# Designing a minibinder against a Chitinophaga VC0181 family protein

The target is an integrative and conjugative element protein, VC0181 family, from Chitinophaga sp. CF118.

Target sequence: MNSPMTYRKYETTDGLRIQLSEEVFKKIQEHCVRHYPKEFGGIFYGSINSNTDTAMVEDIIVSKWFVNTTVLFRRIAWYFNWRLKQIHRRSNGQLYYIGEWHTHPNAAPFPSTTDLKAMCRIANNPNIRIKTPILLIIGYDGRQINECFYIYLNQNLTSYARL

Starting binder: QELLDLSSPEFGEEASKMLDILDEAVGGENEEADEEFVENVLKKAKNGKIDKAEFVADFLKILAEQ

Here is the predicted structure of the unmutated complex.
Amino acid sequence: MNSPMTYRKYETTDGLRIQLSEEVFKKIQEHCVRHYPKEFGGIFYGSINSNTDTAMVEDIIVSKWFVNTTVLFRRIAWYFNWRLKQIHRRSNGQLYYIGEWHTHPNAAPFPSTTDLKAMCRIANNPNIRIKTPILLIIGYDGRQINECFYIYLNQNLTSYARL
Amino acid sequence: QELLDLSSPEFGEEASKMLDILDEAVGGENEEADEEFVENVLKKAKNGKIDKAEFVADFLKILAEQ
Repeated sequence: MNSPMTYRKYETTDGLRIQLSEEVFKKIQEHCVRHYPKEFGGIFYGSINSNTDTAMVEDIIVSKWFVNTTVLFRRIAWYFNWRLKQIHRRSNGQLYYIGEWHTHPNAAPFPSTTDLKAMCRIANNPNIRIKTPILLIIGYDGRQINECFYIYLNQNLTSYARL
Repeated sequence: QELLDLSSPEFGEEASKMLDILDEAVGGENEEADEEFVENVLKKAKNGKIDKAEFVADFLKILAEQ
């Protein structure tokens, strides 16, 4: 039926794009279902194709201790930073942080003011290569997953439409 | 008993150096050691702090198994 290399594609009205494999998206779905009704999340790594304005998602980083809270995340931020450093080294600089994702149990996939502030801090972090990180929010009510991608651009989060 | 604060930049730097040592010991292809290291830290931490002697002992044990 479908190729294992089937891709999901998203686009803003201004032509900014995201691409990730169905395999990667399925991993995110599995984490969402497994941790419901608790929040869960991780980061995206990959590359930006500037010729097509496409964020090319390679994979996610999660751990069994990842929680989208300031307390626990601060305690293990050094581990995620170390993981990203190894990915960057192993890929000869081709793969790097491009964004993050998290779930909103029993809520729509809309960003909160806290989400916007978090993305703003990332975009202004001098240790992070990109200035326009992407954000995936997964809404899940125990039955149906609804996702929306955003990009931090011009101090706002702009949504993508699925192609 | 000396306690290390998991949230401090100094702890993060030391933990990252230890992870680099583990990565070099296995040639950069065994990710199980780094997860065991993190699991030990989180399992033994209390109120965001870990006993230094335990932290060092756990690291050395993992390193010796490589």

All structures and effects on binding described here are computed predictions, not measurements.

## L4->E/E39->Q

Problem: The template, or best design so far, is initially the starting binder. Its L4 has no steady target contact, while E39 forms a salt bridge with target K64 and rests against W65. Does L4->E/E39->Q weaken the predicted interaction?

Solution: Yes, greatly, and the template stays. The variant cannot be placed reliably on the target, so contacts cannot show which substitution matters.

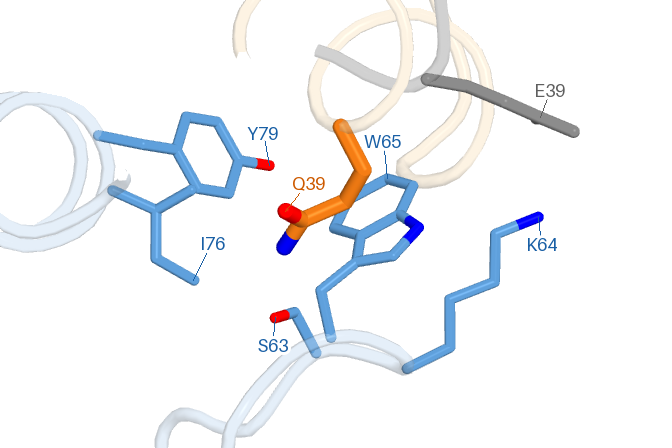
E39->Q laid onto the template's pose near target K64 and W65, with the old side chain gray, the new orange and target residues blue. The close-ups each come from a single predicted structure, whose polar contacts are dashed; the text counts only contacts that most of the models share.

## S7->L/E29->K/V38->I

Problem: Binder S7 grazes target R75, E29 has no steady partner, and V38 nestles against target W65, W78 and Y79. What would you expect from S7->L/E29->K/V38->I?

Solution: Expect much weaker binding, with no clear docking position. Isoleucine may crowd the aromatic rings around valine, though it is not tested alone.

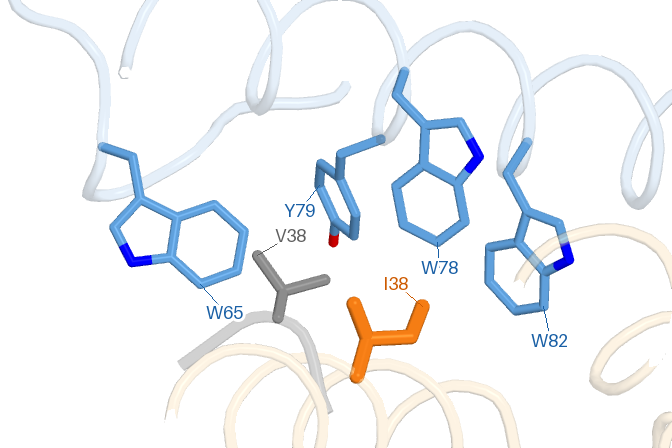
V38->I among target W65, W78 and Y79.

## F11->W/S16->K

Problem: In the binder's first helix, F11 lies against target W78, and S16 brushes W78 and W82. After F11->W/S16->K, how well is the binder predicted to bind?

Solution: Far less well, and its placement is uncertain. Both side chains grow, perhaps too much for the space beside the tryptophans.

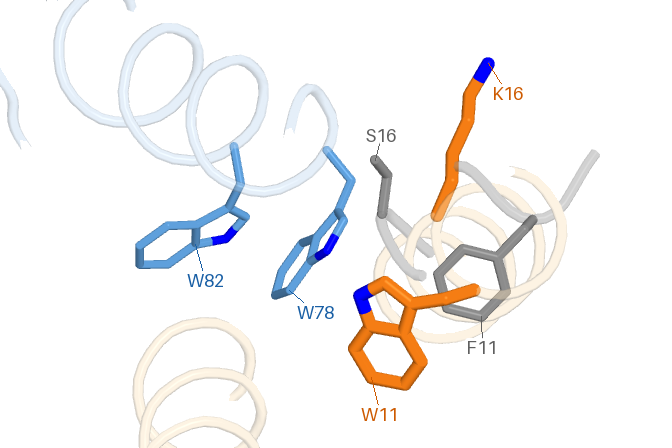
F11->W/S16->K beside target W78 and W82.

## L6->A/D20->E/E39->Q

Problem: Binder L6 leans on target R75, D20 hydrogen-bonds to W82, and E39 pairs with K64. Does L6->A/D20->E/E39->Q leave predicted binding intact?

Solution: No, it severely impairs it, and no dependable complex emerges. Alanine offers less surface and glutamate may misplace the hydrogen bond, but the effects are inseparable.

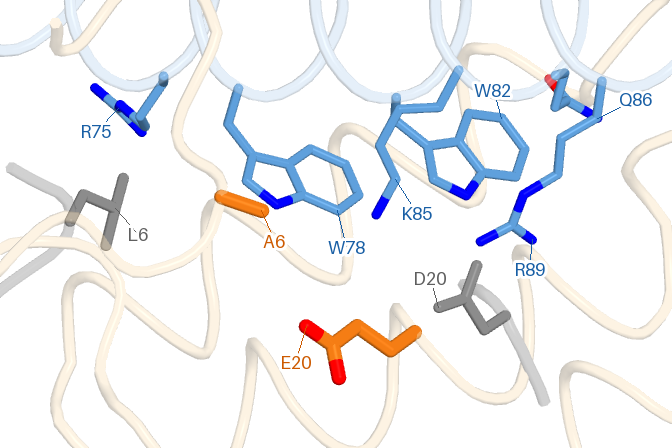
L6->A and D20->E near target R75 and W82.

## L19->N/F37->A/V38->M

Problem: Binder L19, F37 and V38 all touch target W78, and L19 also reaches W82. Can L19->N/F37->A/V38->M be regarded as beneficial?

Solution: No, it is predicted to be highly detrimental, leaving the binding geometry unresolved. Together, these substitutions probably dismantle the hydrophobic surface that receives W78.

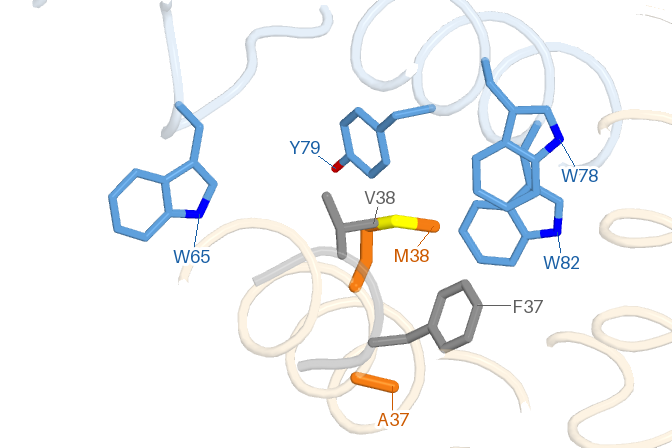
F37->A and V38->M near target W65, W78 and Y79.

## G12->E/D23->W/E39->W

Problem: Binder G12 skims target W78, D23 touches W82 and pairs with R90, and E39 pairs with K64. Does G12->E/D23->W/E39->W weaken the predicted interaction?

Solution: Yes, sharply, and the variant finds no convincing fit. Added bulk and the removal of acidic partners for the target's basic residues are plausible causes.

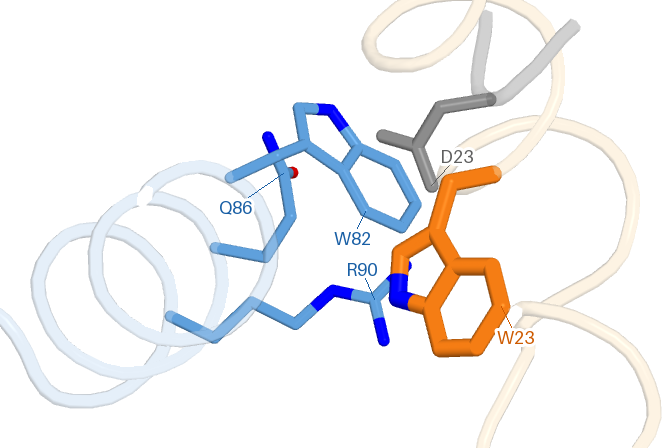
D23->W beside target W82 and R90.

## S7->E/D20->E/E39->R

Problem: Binder S7 sits at the edge of target R75, D20 bonds to W82, and E39 meets K64 and W65. What would you expect from S7->E/D20->E/E39->R?

Solution: Expect far weaker binding, without a trustworthy arrangement. Arginine could repel target K64, and D20->E recurs in a second setback, but neither is isolated.

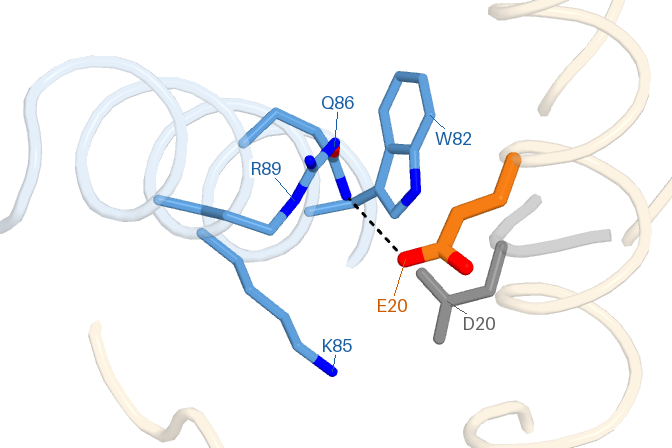
D20->E near target W82 and Q86.

## S7->P/L19->I/E31->D

Problem: Binder S7 lightly touches target R75, L19 spans W78 and W82, and E31 has no steady partner. After S7->P/L19->I/E31->D, how well is the binder predicted to bind?

Solution: Much less well, and where it sits is unclear. Proline may constrain the loop, or isoleucine's earlier branching may suit the tryptophans poorly.

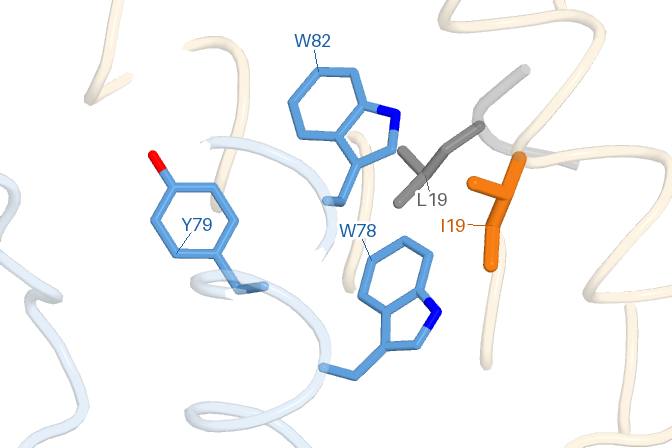
L19->I beside target W78 and W82.

## G12->I/D20->Y/N47->A

Problem: Binder G12 and N47 only graze target W78 and R75, respectively, while D20 hydrogen-bonds to W82. Does G12->I/D20->Y/N47->A leave predicted binding intact?

Solution: No, it impairs it, so the starting binder remains the template. I12 now presses on target W78, but Y20 merely brushes W82, Q86 and R89, and A47 has no steady contact. Binder D23 and D34 lose hold of W82, and F37 of W78. The larger residues may push the helices out of position.

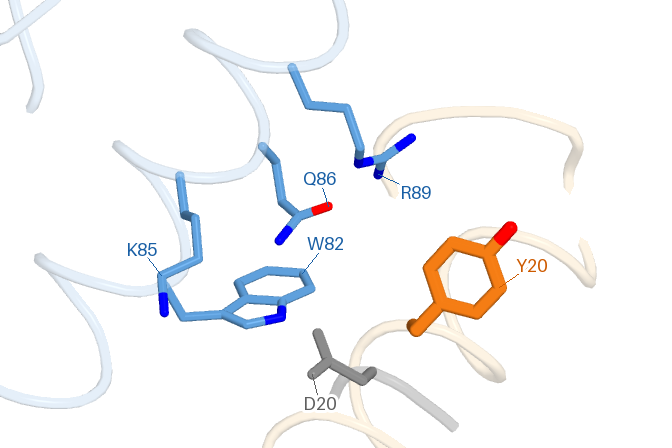
D20->Y near target W82, Q86 and R89.

## E13->K/E39->Q/I62->L

Problem: Binder E13 and I62 have no steady target contacts, while E39 meets target K64 and W65. Can E13->K/E39->Q/I62->L be regarded as beneficial?

Solution: Yes, predicted binding improves, and this variant becomes the template. Q39 keeps target W65 but loses the salt bridge, and K13 and L62 make no steady contact. Binder E35 gains a hydrogen bond to target S63, E29 replaces D23 as the partner of R90, and L19 slips off W78. The benefit seems indirect, and the earlier setbacks containing E39->Q may stem from its companions.

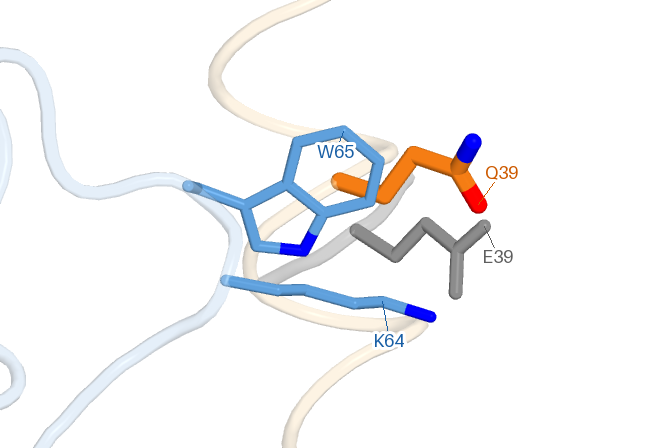
E39->Q beside target K64 and W65.

## V38->I/L42->Y

Problem: In the binder's second helix, V38 touches target W65, W78 and Y79, and L42 touches W65, R75 and I76. Does V38->I/L42->Y weaken the predicted interaction?

Solution: Yes, drastically, and no reliable complex forms in the prediction. Both positions are closely surrounded, so extra volume probably fits badly.

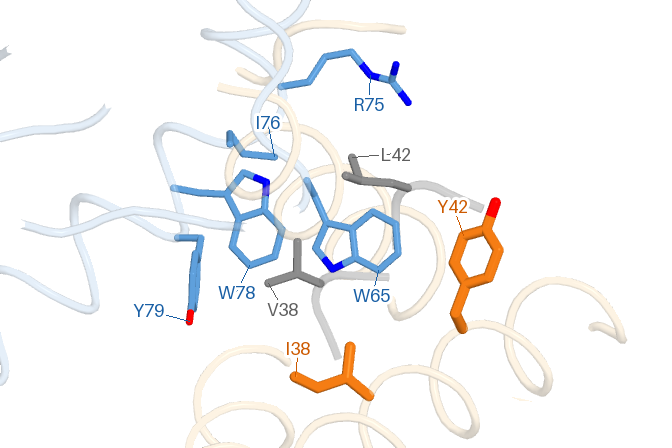
V38->I/L42->Y laid onto the template's pose near target W65, I76 and W78.

## L4->E/S7->N/A57->K

Problem: Binder L4, S7 and A57 all lack steady target contacts. What would you expect from L4->E/S7->N/A57->K?

Solution: Expect much weaker binding and an uncertain placement, which the contacts do not explain. Both variants carrying L4->E fare badly, so a charge there, or at 57, may disturb the binder's own fold.

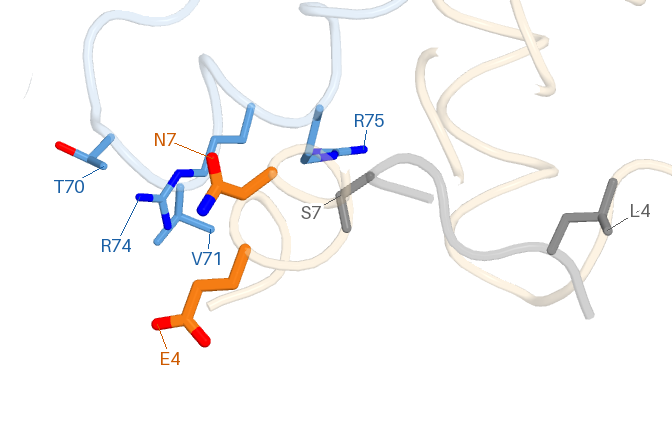
L4->E and S7->N laid onto the template's pose near target R74 and R75.

## Q39->E/L62->I

Problem: Binder Q39 rests on target W65, and L62 has no steady partner. After Q39->E/L62->I restores the starting residues, how well is the binder predicted to bind?

Solution: About as well as before, and the template keeps Q39 and L62. E39 regains the salt bridge to target K64 and hydrogen-bonds to W65, while I62 stays out of contact. Binder L19 returns to W78, and E35 leans on W65 but loses its bonds to S63 and Y79. Only E13->K now differs from the start, suggesting that it supplies the earlier gain, perhaps through charge or helix stability.

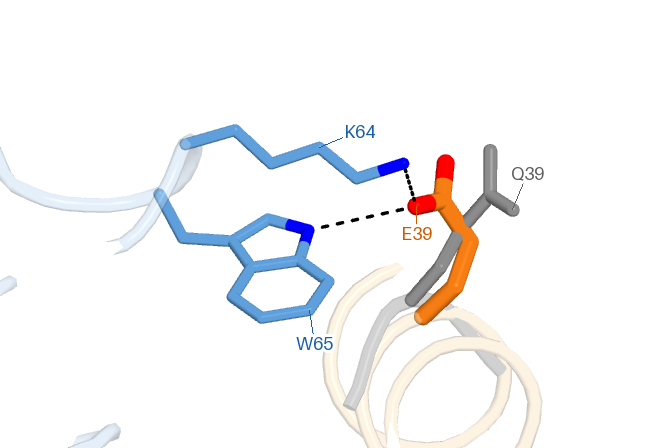
Q39->E beside target K64 and W65.

## S7->N/N47->D

Problem: Binder S7 and N47 both lie in loops, without steady target contacts. Does S7->N/N47->D leave predicted binding intact?

Solution: Yes, and it improves it, making this variant the template. N7 rests against target R74 and hydrogen-bonds to its backbone, D47 has no steady partner, and binder E29 loses its bridge to R90. Asparagine's amide plausibly anchors the loop, although D47 may contribute. The earlier setback with S7->N therefore points toward L4->E or A57->K.

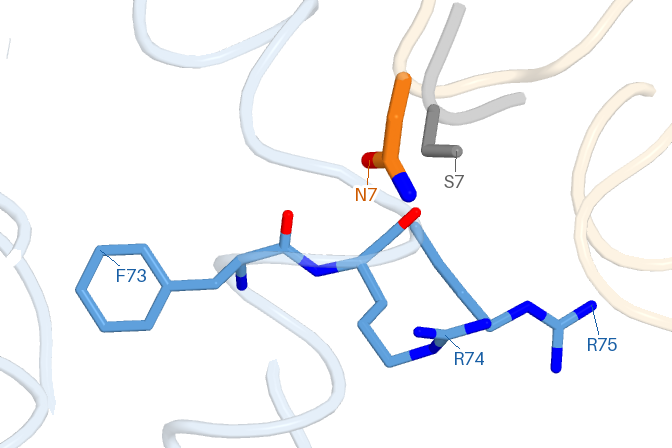
S7->N near target R74 and R75.

## L19->Y/D34->W

Problem: Binder L19 lies against target W78 and W82, and D34 against Y79 and W82. Can L19->Y/D34->W be regarded as beneficial?

Solution: No, it is predicted to be very detrimental, with no settled docking position. The large rings probably compete for limited room around target W82.

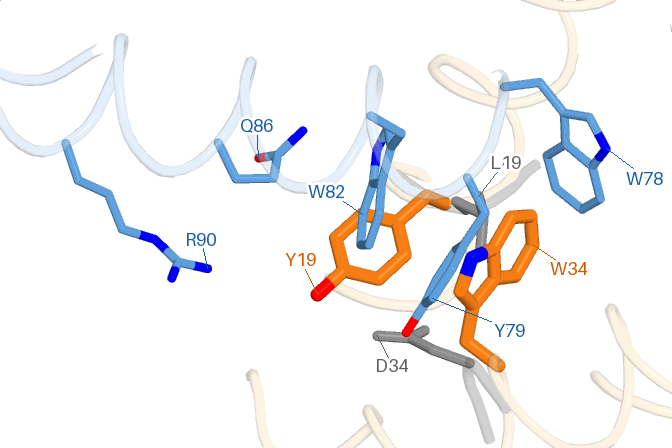
L19->Y/D34->W laid onto the template's pose near target W78, Y79 and W82.

## E35->S/V38->L

Problem: Binder E35 hydrogen-bonds to target S63, W65 and Y79 and touches K64, while V38 sits among W65, W78 and Y79. Does E35->S/V38->L weaken the predicted interaction?

Solution: Yes, greatly, and the template stays. S35 only grazes target Y79, while L38 keeps valine's neighbors and adds I76. Binder E29 regains R90, but N7 loses R74. Serine is probably too short to replace glutamate's bonds, and leucine may shift the binder.

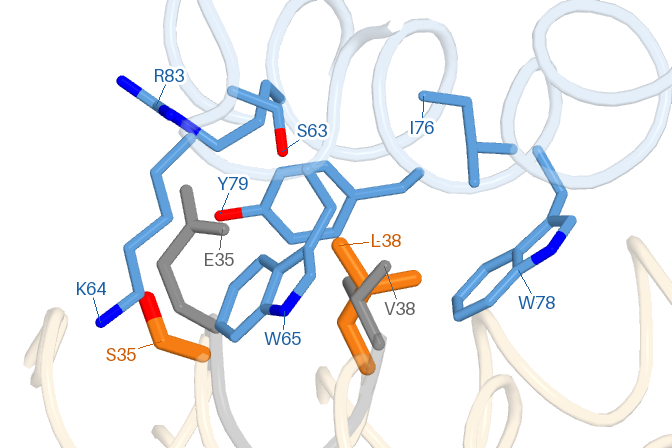
E35->S/V38->L near target S63, W65, I76 and Y79.

## What the target wants

The best design carries S7->N/E13->K/E39->Q/N47->D/I62->L. It has a confidently modelled interface and far better predicted binding than the start.

Final binder: QELLDLNSPEFGKEASKMLDILDEAVGGENEEADEEFVQNVLKKAKDGKIDKAEFVADFLKLLAEQ

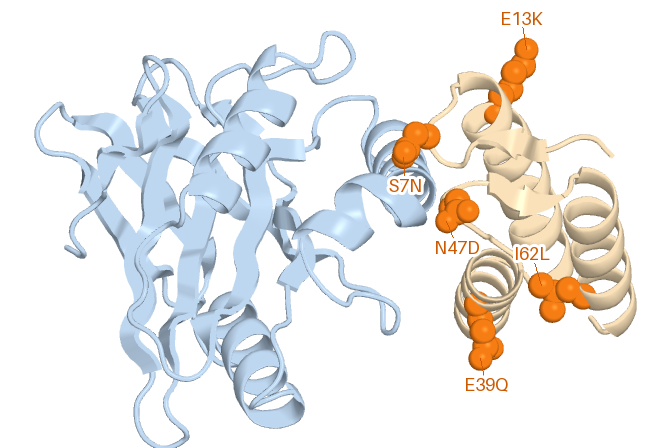
The final complex, with the target pale blue, the binder pale orange and the substituted side chains as orange spheres.

The predictions favor a close hydrophobic fit around the target's aromatic residues. Binder F11, A15, L19, F37 and V41 cover target W78, V38 sits among W65, W78 and Y79, and L42 meets W65, R75 and I76, with L6 also against R75.

Around this patch, they favor polar side chains of suitable reach. Binder D20, D23 and D34 flank target W82, with D20 also bonding to Q86 and D23 pairing with R90. E35 bonds to target S63, W65 and Y79, and N7 to the backbone of R74. Position 39 accepts glutamine or glutamate, and lysine at 13 appears helpful without a steady contact.

The predictions disfavor variants that add bulk around the target's tryptophans, replace binder L19, D20 or V38, shorten E35, or put a charge at position 4. These warnings all come from combined substitutions, so each is tentative for a single position.